# Designing an antibody Fv against a thiosulfate sulfurtransferase

The target is a thiosulfate sulfurtransferase from Flavobacterium.

Target sequence: MKSKILFSTIFFFTLFFSYAQIKTVEVNAFAKEIKTTQKPQILDVRTPEEFAGGHIDNAANIDWQNENFVKNTEKLDKNKPVYVYCRSGKRSLKASEKLEELGFKKIYNLDGGYLQWNAESTKTAK

Starting antibody Fv: VH: EVQLQQSGAELVRPGASVKLSCTASGFTYTFSEAHWVKQRPEQGLEWIGRIYLRDGYTRYAPKFQDKATITADTSSNTAYLQLSSLTSEDTAVYYCTRFFIINPTDEDYWGQGTTLTVSS VL: DIQMTQTTSSLSASLGDRVTISCRASQDIDNDLNWYQQKPDGTVKLLIYYANKLHSGVPSRFSGSGSGTDYSLTISNLEQEDIATYFCQQDLIVPLTFGGGTKLEIK

Folding the sequences together gives this model.
């Protein structure tokens, strides 16, 4: 067996395992992923005040701007998908990059944040 | 400390394509998104679009949807703007910027601008 | 799309003056409003973010105010280096949009 083939196989496996996939998606895809996931890990990285004013059902609030953000994510399962959003998508992109660094394997970032989520919900609700 | 360095001025013929570059130096992880902005002489600033460098996700202003293609190379911290089917209306200065301000200590960087001249 | 309007396209003032530049959004942008300075050489810098927060390294004579659809940039004690064009920009909804700019000159 060639050592290059062995190294390539190991490299692809570790890439798959070592590199989290951050995937930014629009609101409809985000909602669809959540609905098809058993007990989805939904992470709201906004402030507690923003969270109290309205949030995605079953989201956990872990404020990205809190100095304890990393510690507060320790309760999340790094081997399950995490669905991350903030107000408009900026904080959640940075939070997603940090979560990747921390070893999370699958990270979905919501483009347009809760503003877009709430806008789509309002269109269909009434 | 951190700088966005843009490629040099371009002089091109109508109908051609051009690819402009913007390279971040001094960091790897904080160049999370790149934006491109167009400015014609004596005119305001027009947002072209953005890319998230990590996953390649793009958004464009509607007027640039069929004109511009934004790409990135994360390994070199470089974002690209490709403009196709050039006309005189594409003569402008093009800026790259990150726009990514969350905290008062976050840095907002604009590249030096790249002058594109489309001349028949 | 959210249109940003700066009705004053140019403004002349004297050194030491207090200057206010206005910006109106076509809809509520929830303080997602940035102010940029473009020097005559083309250099662009962020001054104010989130309507009223001073960016690091920006002189305290710059301040932002407003909410909803109406926003202002104020320069107190105008200095020669403040000769520039000032742009507001909404950062709430894609496509991101800029005001038309206000060119400030010293008379």
């Amino acid at each position: 067996m060639k050592s290059k083939i062995l190294f390539s196989t190991i490299f692809f496996f570790t890439l798959f395992f070592s590199y989290a996939q951050i995937k930014t998606v629009e609101v409809n895809a985000f909602a669809k992923e959540i609905k098809t996931t058993q007990k989805p890990q939904i992470l709201d990285v906004r402030t507690p005040e923003e969270f109290a004013g309205g949030h995605i059902d079953n989201a956990a609030n872990i404020d990205w701007q809190n100095e304890n953000f990393v510690k507060n994510t320790e309760k999340l399962d790094k081997n399950k998908p995490v669905y991350v959003y903030c107000r408009s998508g900026k904080r959640s992109l940075k939070a997603s990059e940090k979560l990747e660094e921390l070893g999370f394997k699958k990270i979905y970032n919501l483009d347009g944040g809760y503003l877009q989520w709430n806008a789509e919900s309002t269109k269909t609700a009434k | 400390e951190v700088q966005l360095q843009q490629s040099g001025a371009e002089l091109v013929r109508p109908g051609a394509s051009v690819k402009l570059s913007c390279t971040a130096s001094g960091f790897t992880y904080t160049f999370s998104e790149a934006h491109w902005v167009k400015q014609r002489p004596e005119q305001g600033l027009e947002w072209i679009g953005r890319i998230y460098l990590r996953d390649g996700y793009t958004r464009y202003a509607p007027k640039f949807q069929d004109k511009a293609t934004i790409t990135a190379d994360t390994s070199s911290n470089t974002a690209y703007l490709q403009l196709s089917s050039l006309t005189s209306e594409d003569t402008a200065v093009y800026y790259c910027t990150r726009f990514f301000i969350i905290n008062p200590t976050d840095e907002d960087y604009w590249g030096q601008g790249t002058t594109l001249t489309v001349s028949s | 799309d959210i249109q940003m309007t700066q009705t004053t396209s140019s403004l002349s003032a004297s050194l030491g003056d207090r200057v206010t530049i206005s910006c109106r959004a076509s809809q509520d942008i929830d303080n997602d409003l940035n102010w940029y300075q473009q020097k005559p050489d083309g250099t662009v810098k962020l001054l104010i973010y989130y309507a009223n927060k001073l960016h690091s390294g920006v002189p305290s004579r710059f301040s932002g105010s407003g909410s909803g659809t109406d926003y202002s940039l104020t320069i107190s004690n105008l200095e020669q280096e403040d000769i520039a064009t000032y742009f507001c920009q909404q950062d709430l909804i894609v496509p991101l949009t800029f005001g038309g700019g206000t060119k400030l000159e010293i008379k």

Numbering runs sequentially along each chain. The site on the target combines a basic stretch (R87, K90, R91, K94), acidic residues (E26, E97, E100, D111) and a strand around T24, along with W64, Q65, L93 and L115. All structures and binding changes here are computed, not measured. The starting design is our first lead.

## Round 1

Heavy-chain D55Y comes with light-chain I29L and L92G. The aspartate hydrogen-bonds to target T24, the isoleucine grazes target R87, and the leucine rests on target L115. My read on the prediction: probably a large loss in affinity. No reliable pose emerges, so the blame cannot be assigned. The lead stays.

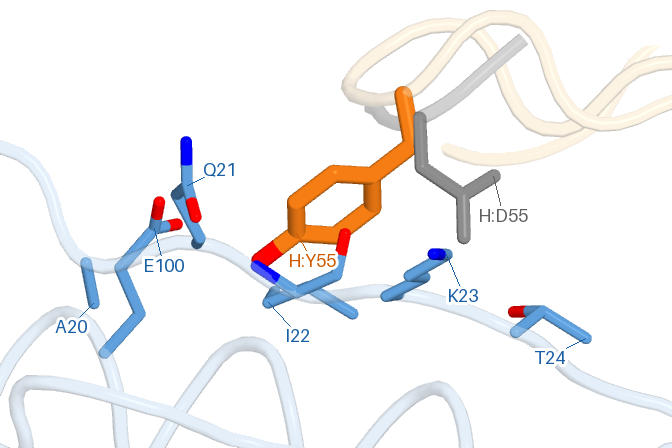
Heavy-chain D55Y laid onto the earlier pose near target I22 and T24, with the old side chain gray, the new one orange and target residues blue. Throughout, dashed lines are the polar contacts of just the one model drawn; the discussion ignores those that don't recur across predictions.

## Round 2

Heavy-chain D55E lengthens the acid that bonds to the backbone and side chain of target T24. With it installed, the binder is predicted to be far inferior, and it is dropped. The model cannot place it with confidence. Since the charge is unchanged, reach and geometry probably matter here.

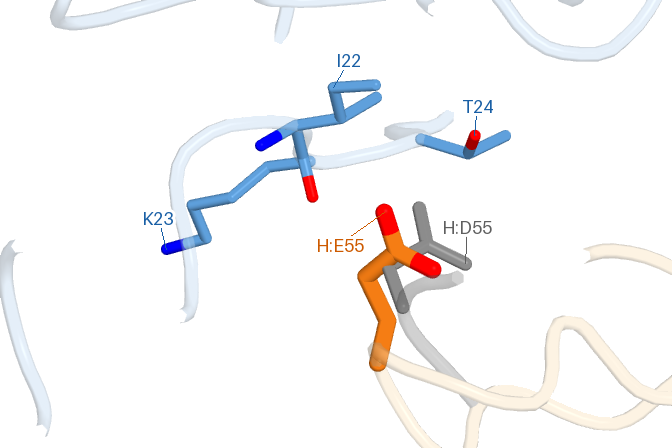
Heavy-chain D55E beside target I22, K23 and T24.

## Round 3

Heavy-chain D55L replaces the partner of target T24, while light-chain I29Y and D30Q alter a glancing contact and a salt bridge with target R87. Predicted verdict: a large loss, so none is kept. There is no dependable pose, though losing polar anchors on both chains is a plausible cause.

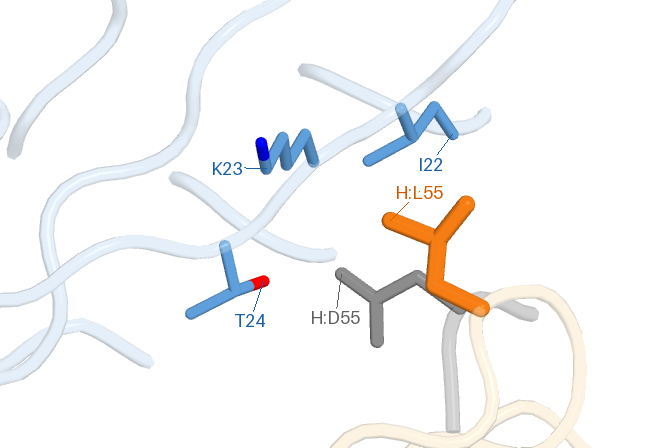
Heavy-chain D55L laid onto the earlier pose near target I22, K23 and T24.

## Round 4

Heavy-chain R54F and light-chain D32Y put aromatic rings in place of residues that form salt bridges with target E100 and R87, respectively. My read: expect a large loss in affinity. The binding mode becomes uncertain, perhaps because neutral rings cannot replace charge pairs. Both are discarded.

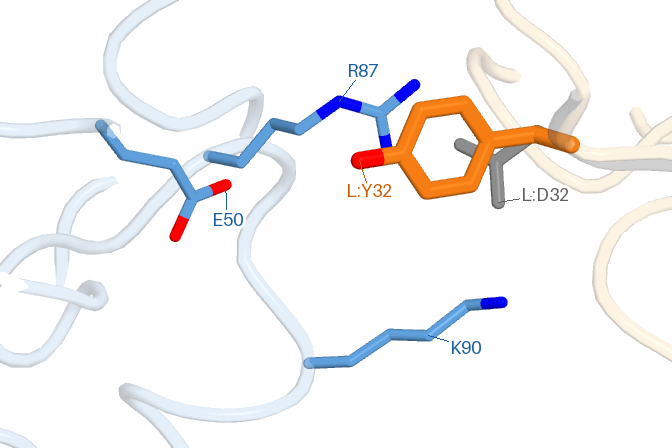
Light-chain D32Y laid onto the earlier pose near target E50, R87 and K90.

## Round 5

Heavy-chain D55E and light-chain D91E extend the acids that engage target T24 and K90. With both installed, the binder is expected to prove far inferior, and the lead stands. No clear pose results. The heavy-chain mutation does this alone, so we learn little about its companion.

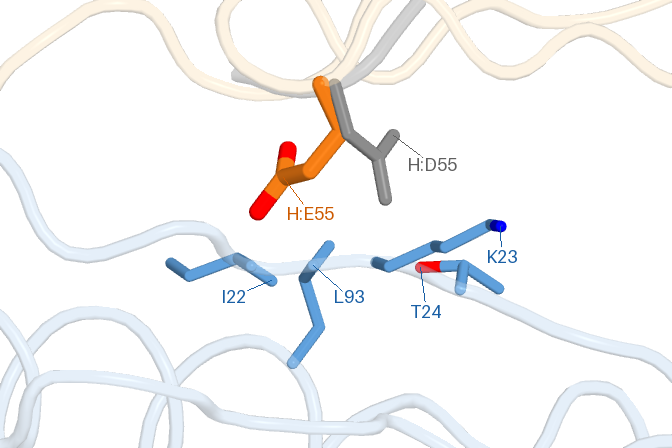
Heavy-chain D55E laid onto the earlier pose near target T24 and L93.

## Round 6

Heavy-chain D55A removes the carboxylate facing target T24, and heavy-chain N103Q lengthens a residue that brushes target Q65. Computed verdict: a large loss, and neither is kept. The pose is unresolved, but alanine's inability to make side-chain hydrogen bonds is a likely contributor.

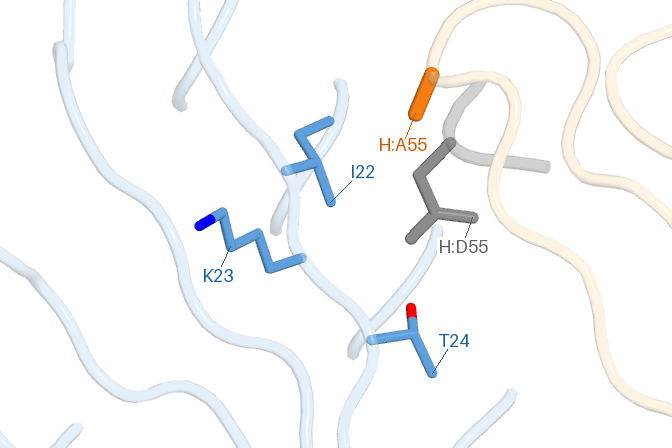
Heavy-chain D55A beside target I22, K23 and T24.

## Round 7

Heavy-chain I102V trims a CDR-H3 residue lying against target Q65, R91 and K94. My read on the prediction: probably a gain in affinity. Valine nestles against target K90 and R91, and its backbone hydrogen-bonds to target Q65, although heavy-chain S32 loses its bond to target K94. The smaller side chain may seat the loop better among these long basic residues. This variant becomes the current lead.

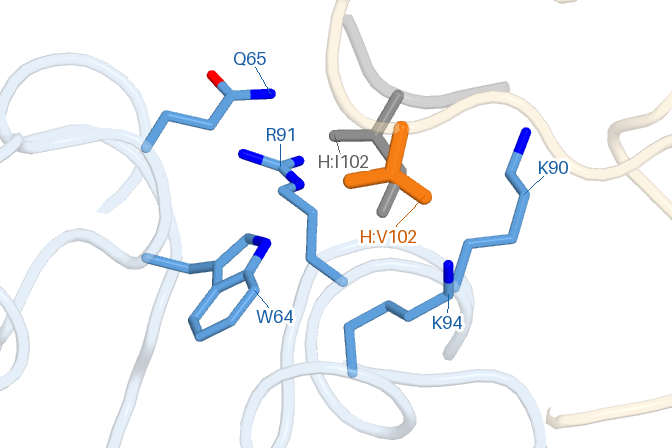
Heavy-chain I102V among target Q65, K90, R91 and K94.

## Round 8

Heavy-chain E33V changes a residue skimming target L93, and heavy-chain R98W removes a positive charge close to target K94. With the pair installed, the binder is predicted to fall far below the current lead, which stays. No trustworthy pose remains. Any relief of repulsion is apparently outweighed, perhaps by disturbed loop packing.

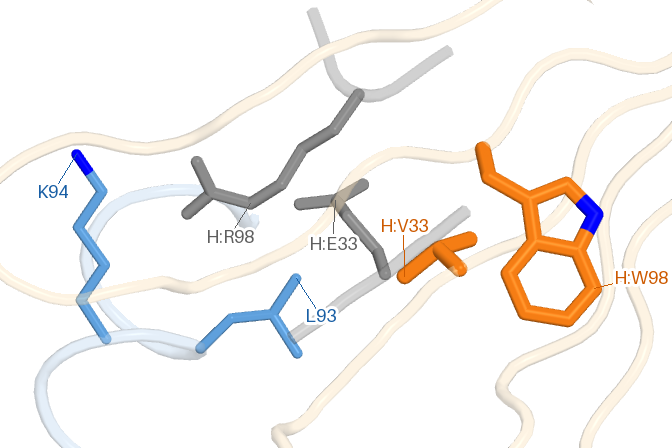
Heavy-chain E33V and R98W near target L93 and K94.

## Round 9

Heavy-chain Y52W and Y57E replace CDR-H2 rings resting on target T24; the first also meets target L93, and the second bonds to target D111. Predicted verdict: a large loss, so both are dropped. Without a reliable pose, we can only suspect that tryptophan crowds the site or that glutamate repels target D111.

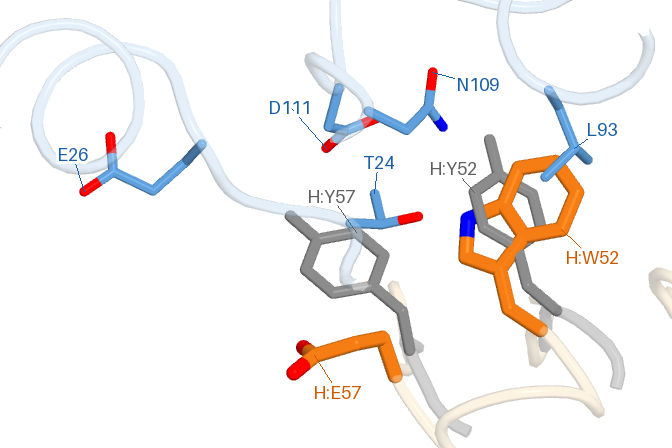
Heavy-chain Y52W and Y57E laid onto the earlier pose near target T24, L93 and D111.

## Round 10

Light-chain D30T, D91M and L92Y alter the salt bridges to target R87 and K90 and the contact with target L115. My read: expect affinity to drop steeply. The model finds no convincing pose, plausibly because less negative charge faces the basic stretch. The current lead is unchanged.

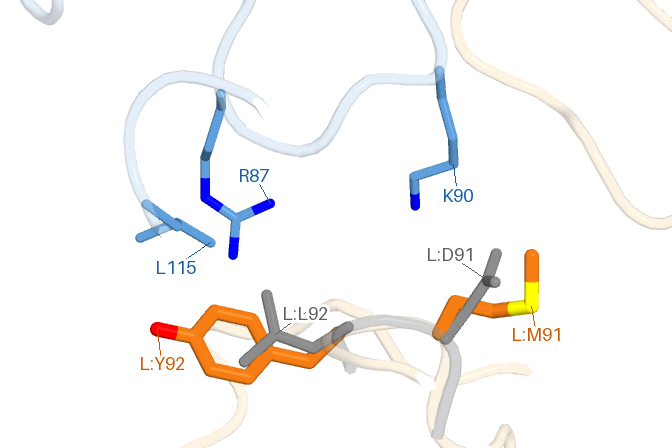
Light-chain L92Y and D91M laid onto the earlier pose near target R87, K90 and L115.

## Round 11

Heavy-chain R54N replaces an arginine that lies along target E97 and pairs with target E100. Heavy-chain N103V changes a marginal neighbour of target W64 and Q65. With these installed, the binder is modelled as far inferior and is set aside. Its placement is uncertain, but the missing positive charge is a reasonable suspect.

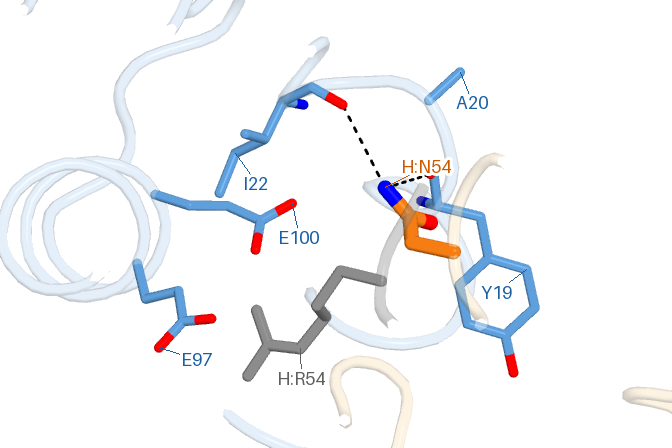
Heavy-chain R54N near target I22, E97 and E100.

## Round 12

Heavy-chain Y52Q, R54L and D106L replace the ring on target T24 and L93, the partner of target E100, and an acid just reaching target K94. Computed verdict: a large loss, and the current lead holds. No pose is credible; lost packing and lost charge pairing could both contribute.

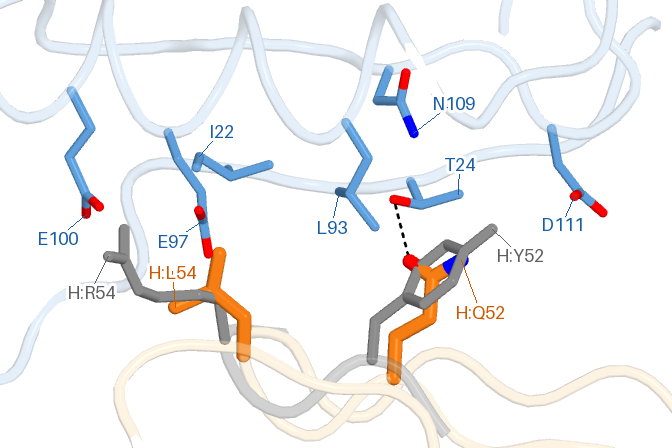
Heavy-chain Y52Q and R54L near target T24, L93, E97 and E100.

## Round 13

Heavy-chain N103E and D108G both lie in CDR-H3. The asparagine grazes target W64 and Q65, while the aspartate has no lasting target contact. My read on the prediction: probably a gain in affinity, and this becomes the current lead.

The glutamate only brushes target W64, and the glycine makes no regular contact. Elsewhere, heavy-chain T30 meets target E97, and heavy-chain S32 touches target L93 and regains its bond to target K94. The heavy-chain V102 bond to target Q65 and the light-chain L92 contact with target L115 disappear. The benefit may be indirect, through loop shape, and neither mutation can claim it alone.

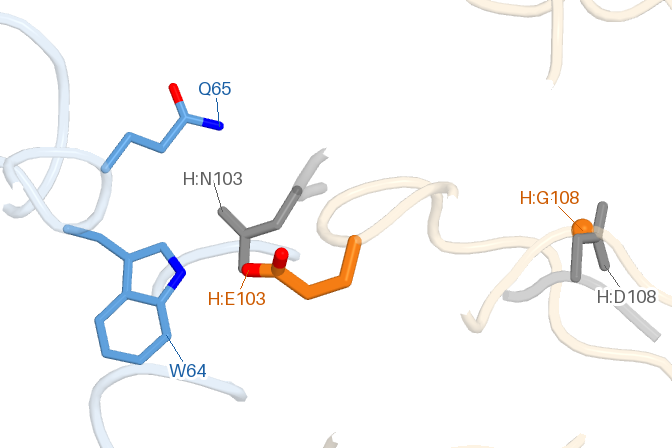
Heavy-chain N103E and D108G with target W64 and Q65.

## Round 14

Heavy-chain Y57F removes the hydroxyl from a ring that bonds to target D111, heavy-chain E107P removes a salt bridge to target K94, and light-chain L96Y changes a residue without a regular target partner. With all three installed, the binder is predicted to prove superior, and it becomes the current lead.

Phenylalanine still rests on target T24 and D111, while neither the proline nor the new tyrosine steadily engages the target. Heavy-chain D106 takes over the bridge to target K94, heavy-chain E103 bonds to target W64, and light-chain L92 returns to target L115. The contacts just gained by heavy-chain T30 and S32 are lost. Proline may reshape CDR-H3 favorably, but its share is not isolated.

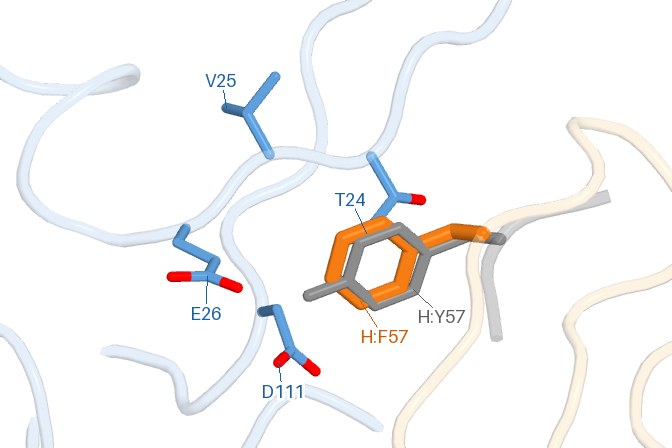
Heavy-chain Y57F beside target T24, E26 and D111.

## Round 15

Heavy-chain E33F and V102Y replace a faint contact with target L93 and the valine sitting against target K90, R91 and K94. Predicted verdict: a large loss, so neither is kept.

Phenylalanine now presses on target L93, and tyrosine bonds to target Q65 but leaves target K90. Heavy-chain Y52 trades its packing on target T24 for a bond to target E97, and heavy-chain S32 and E103 lose their hydrogen bonds. The added bulk probably displaces neighbouring contacts.

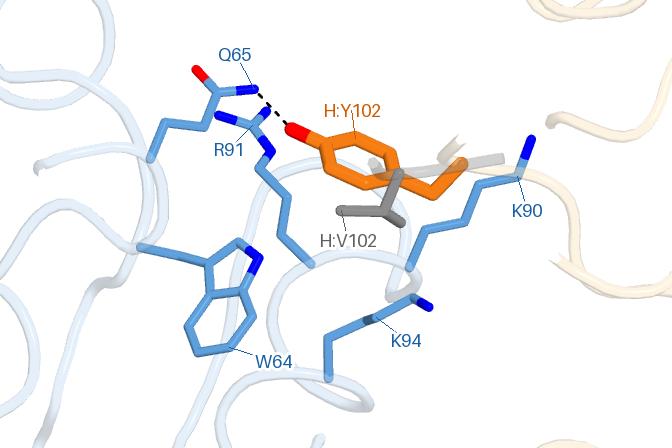
Heavy-chain V102Y among target Q65, K90, R91 and K94.

## Round 16

Heavy-chain R54K changes the base paired with target E100, and heavy-chain V102F enlarges the residue against target K90, R91 and K94. My read: expect a loss in affinity, leaving the current lead in place.

Both positions keep their partners, and lysine adds contact with target I22 and E97. However, heavy-chain E103 and D106 release target W64 and K94, and heavy-chain R98 sits near the like charge of target K94. A ring may again distort CDR-H3, though the lysine could share the blame.

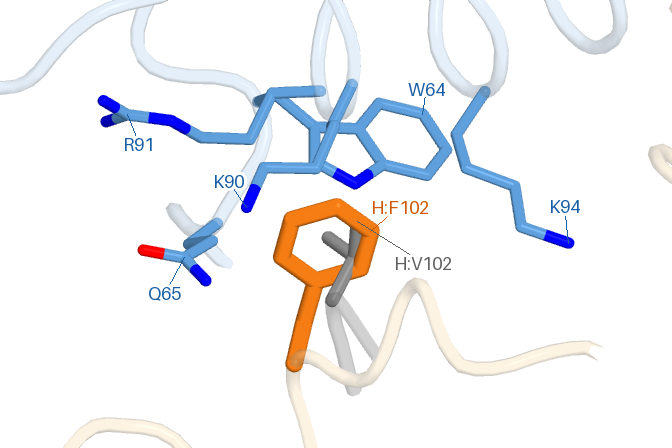
Heavy-chain V102F among target W64, K90, R91 and K94.

## Round 17

Heavy-chain D55G deletes the side chain that hydrogen-bonds to target T24. With it installed, the binder is predicted to prove inferior, and it is not kept. Glycine merely skims target I22, and light-chain L92 leaves target L115. Together with round 2, this suggests that the site favors a hydrogen-bonding group at aspartate's reach.

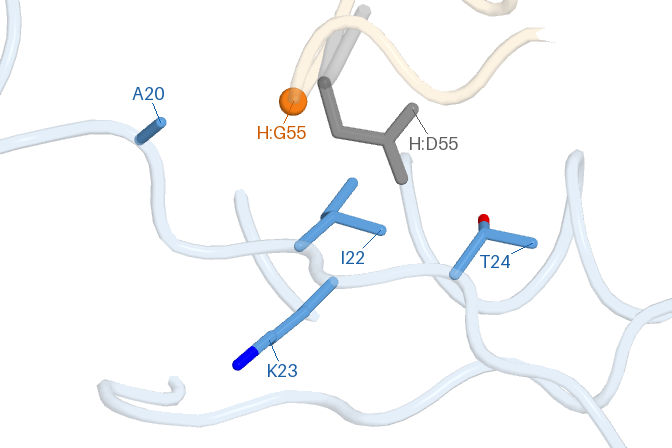
Heavy-chain D55G beside target I22, K23 and T24.

## What the predictions favor

The best design comes from round 14 and is predicted to bind far better than the start, with a confidently modelled interface. It carries heavy-chain Y57F, I102V, N103E, E107P and D108G, plus light-chain L96Y.

Final sequence: VH: EVQLQQSGAELVRPGASVKLSCTASGFTYTFSEAHWVKQRPEQGLEWIGRIYLRDGFTRYAPKFQDKATITADTSSNTAYLQLSSLTSEDTAVYYCTRFFIVEPTDPGYWGQGTTLTVSS VL: DIQMTQTTSSLSASLGDRVTISCRASQDIDNDLNWYQQKPDGTVKLLIYYANKLHSGVPSRFSGSGSGTDYSLTISNLEQEDIATYFCQQDLIVPYTFGGGTKLEIK

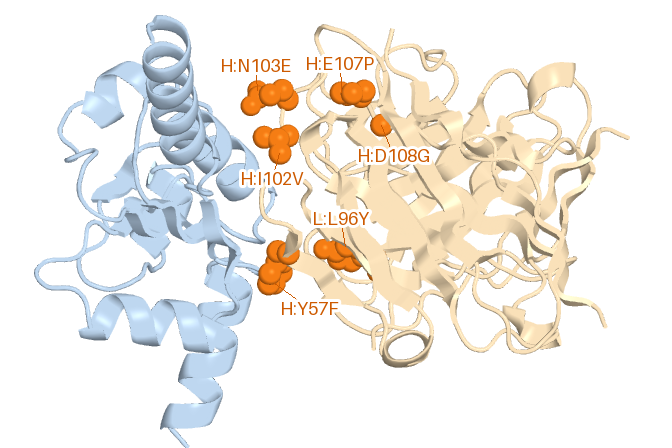
The final complex, with the target pale blue, the binder pale orange and side chains that differ from the start as orange spheres.

The clearest preferences, each supported by a single mutation, are aspartate at heavy-chain 55 to bond with target T24 and a compact valine at heavy-chain 102 against target K90, R91 and K94.

The rest is inferred from grouped mutations and modelled contacts. The predictions favor acids facing the basic stretch: light-chain D30, D32 and D91 toward target R87 and K90, and heavy-chain D106 toward target K94. They favor arginines facing the acids: heavy-chain R54 at target E100, and heavy-chain R50 and R59 at target D111. Aromatic heavy-chain Y52, F57 and F100 supply packing, as does light-chain L92.

By these predictions, a designer should avoid lengthening or removing the side chain of heavy-chain D55, and should be wary of neutralizing the charges paired with target R87, K90 and E100 or placing large rings at heavy-chain 102.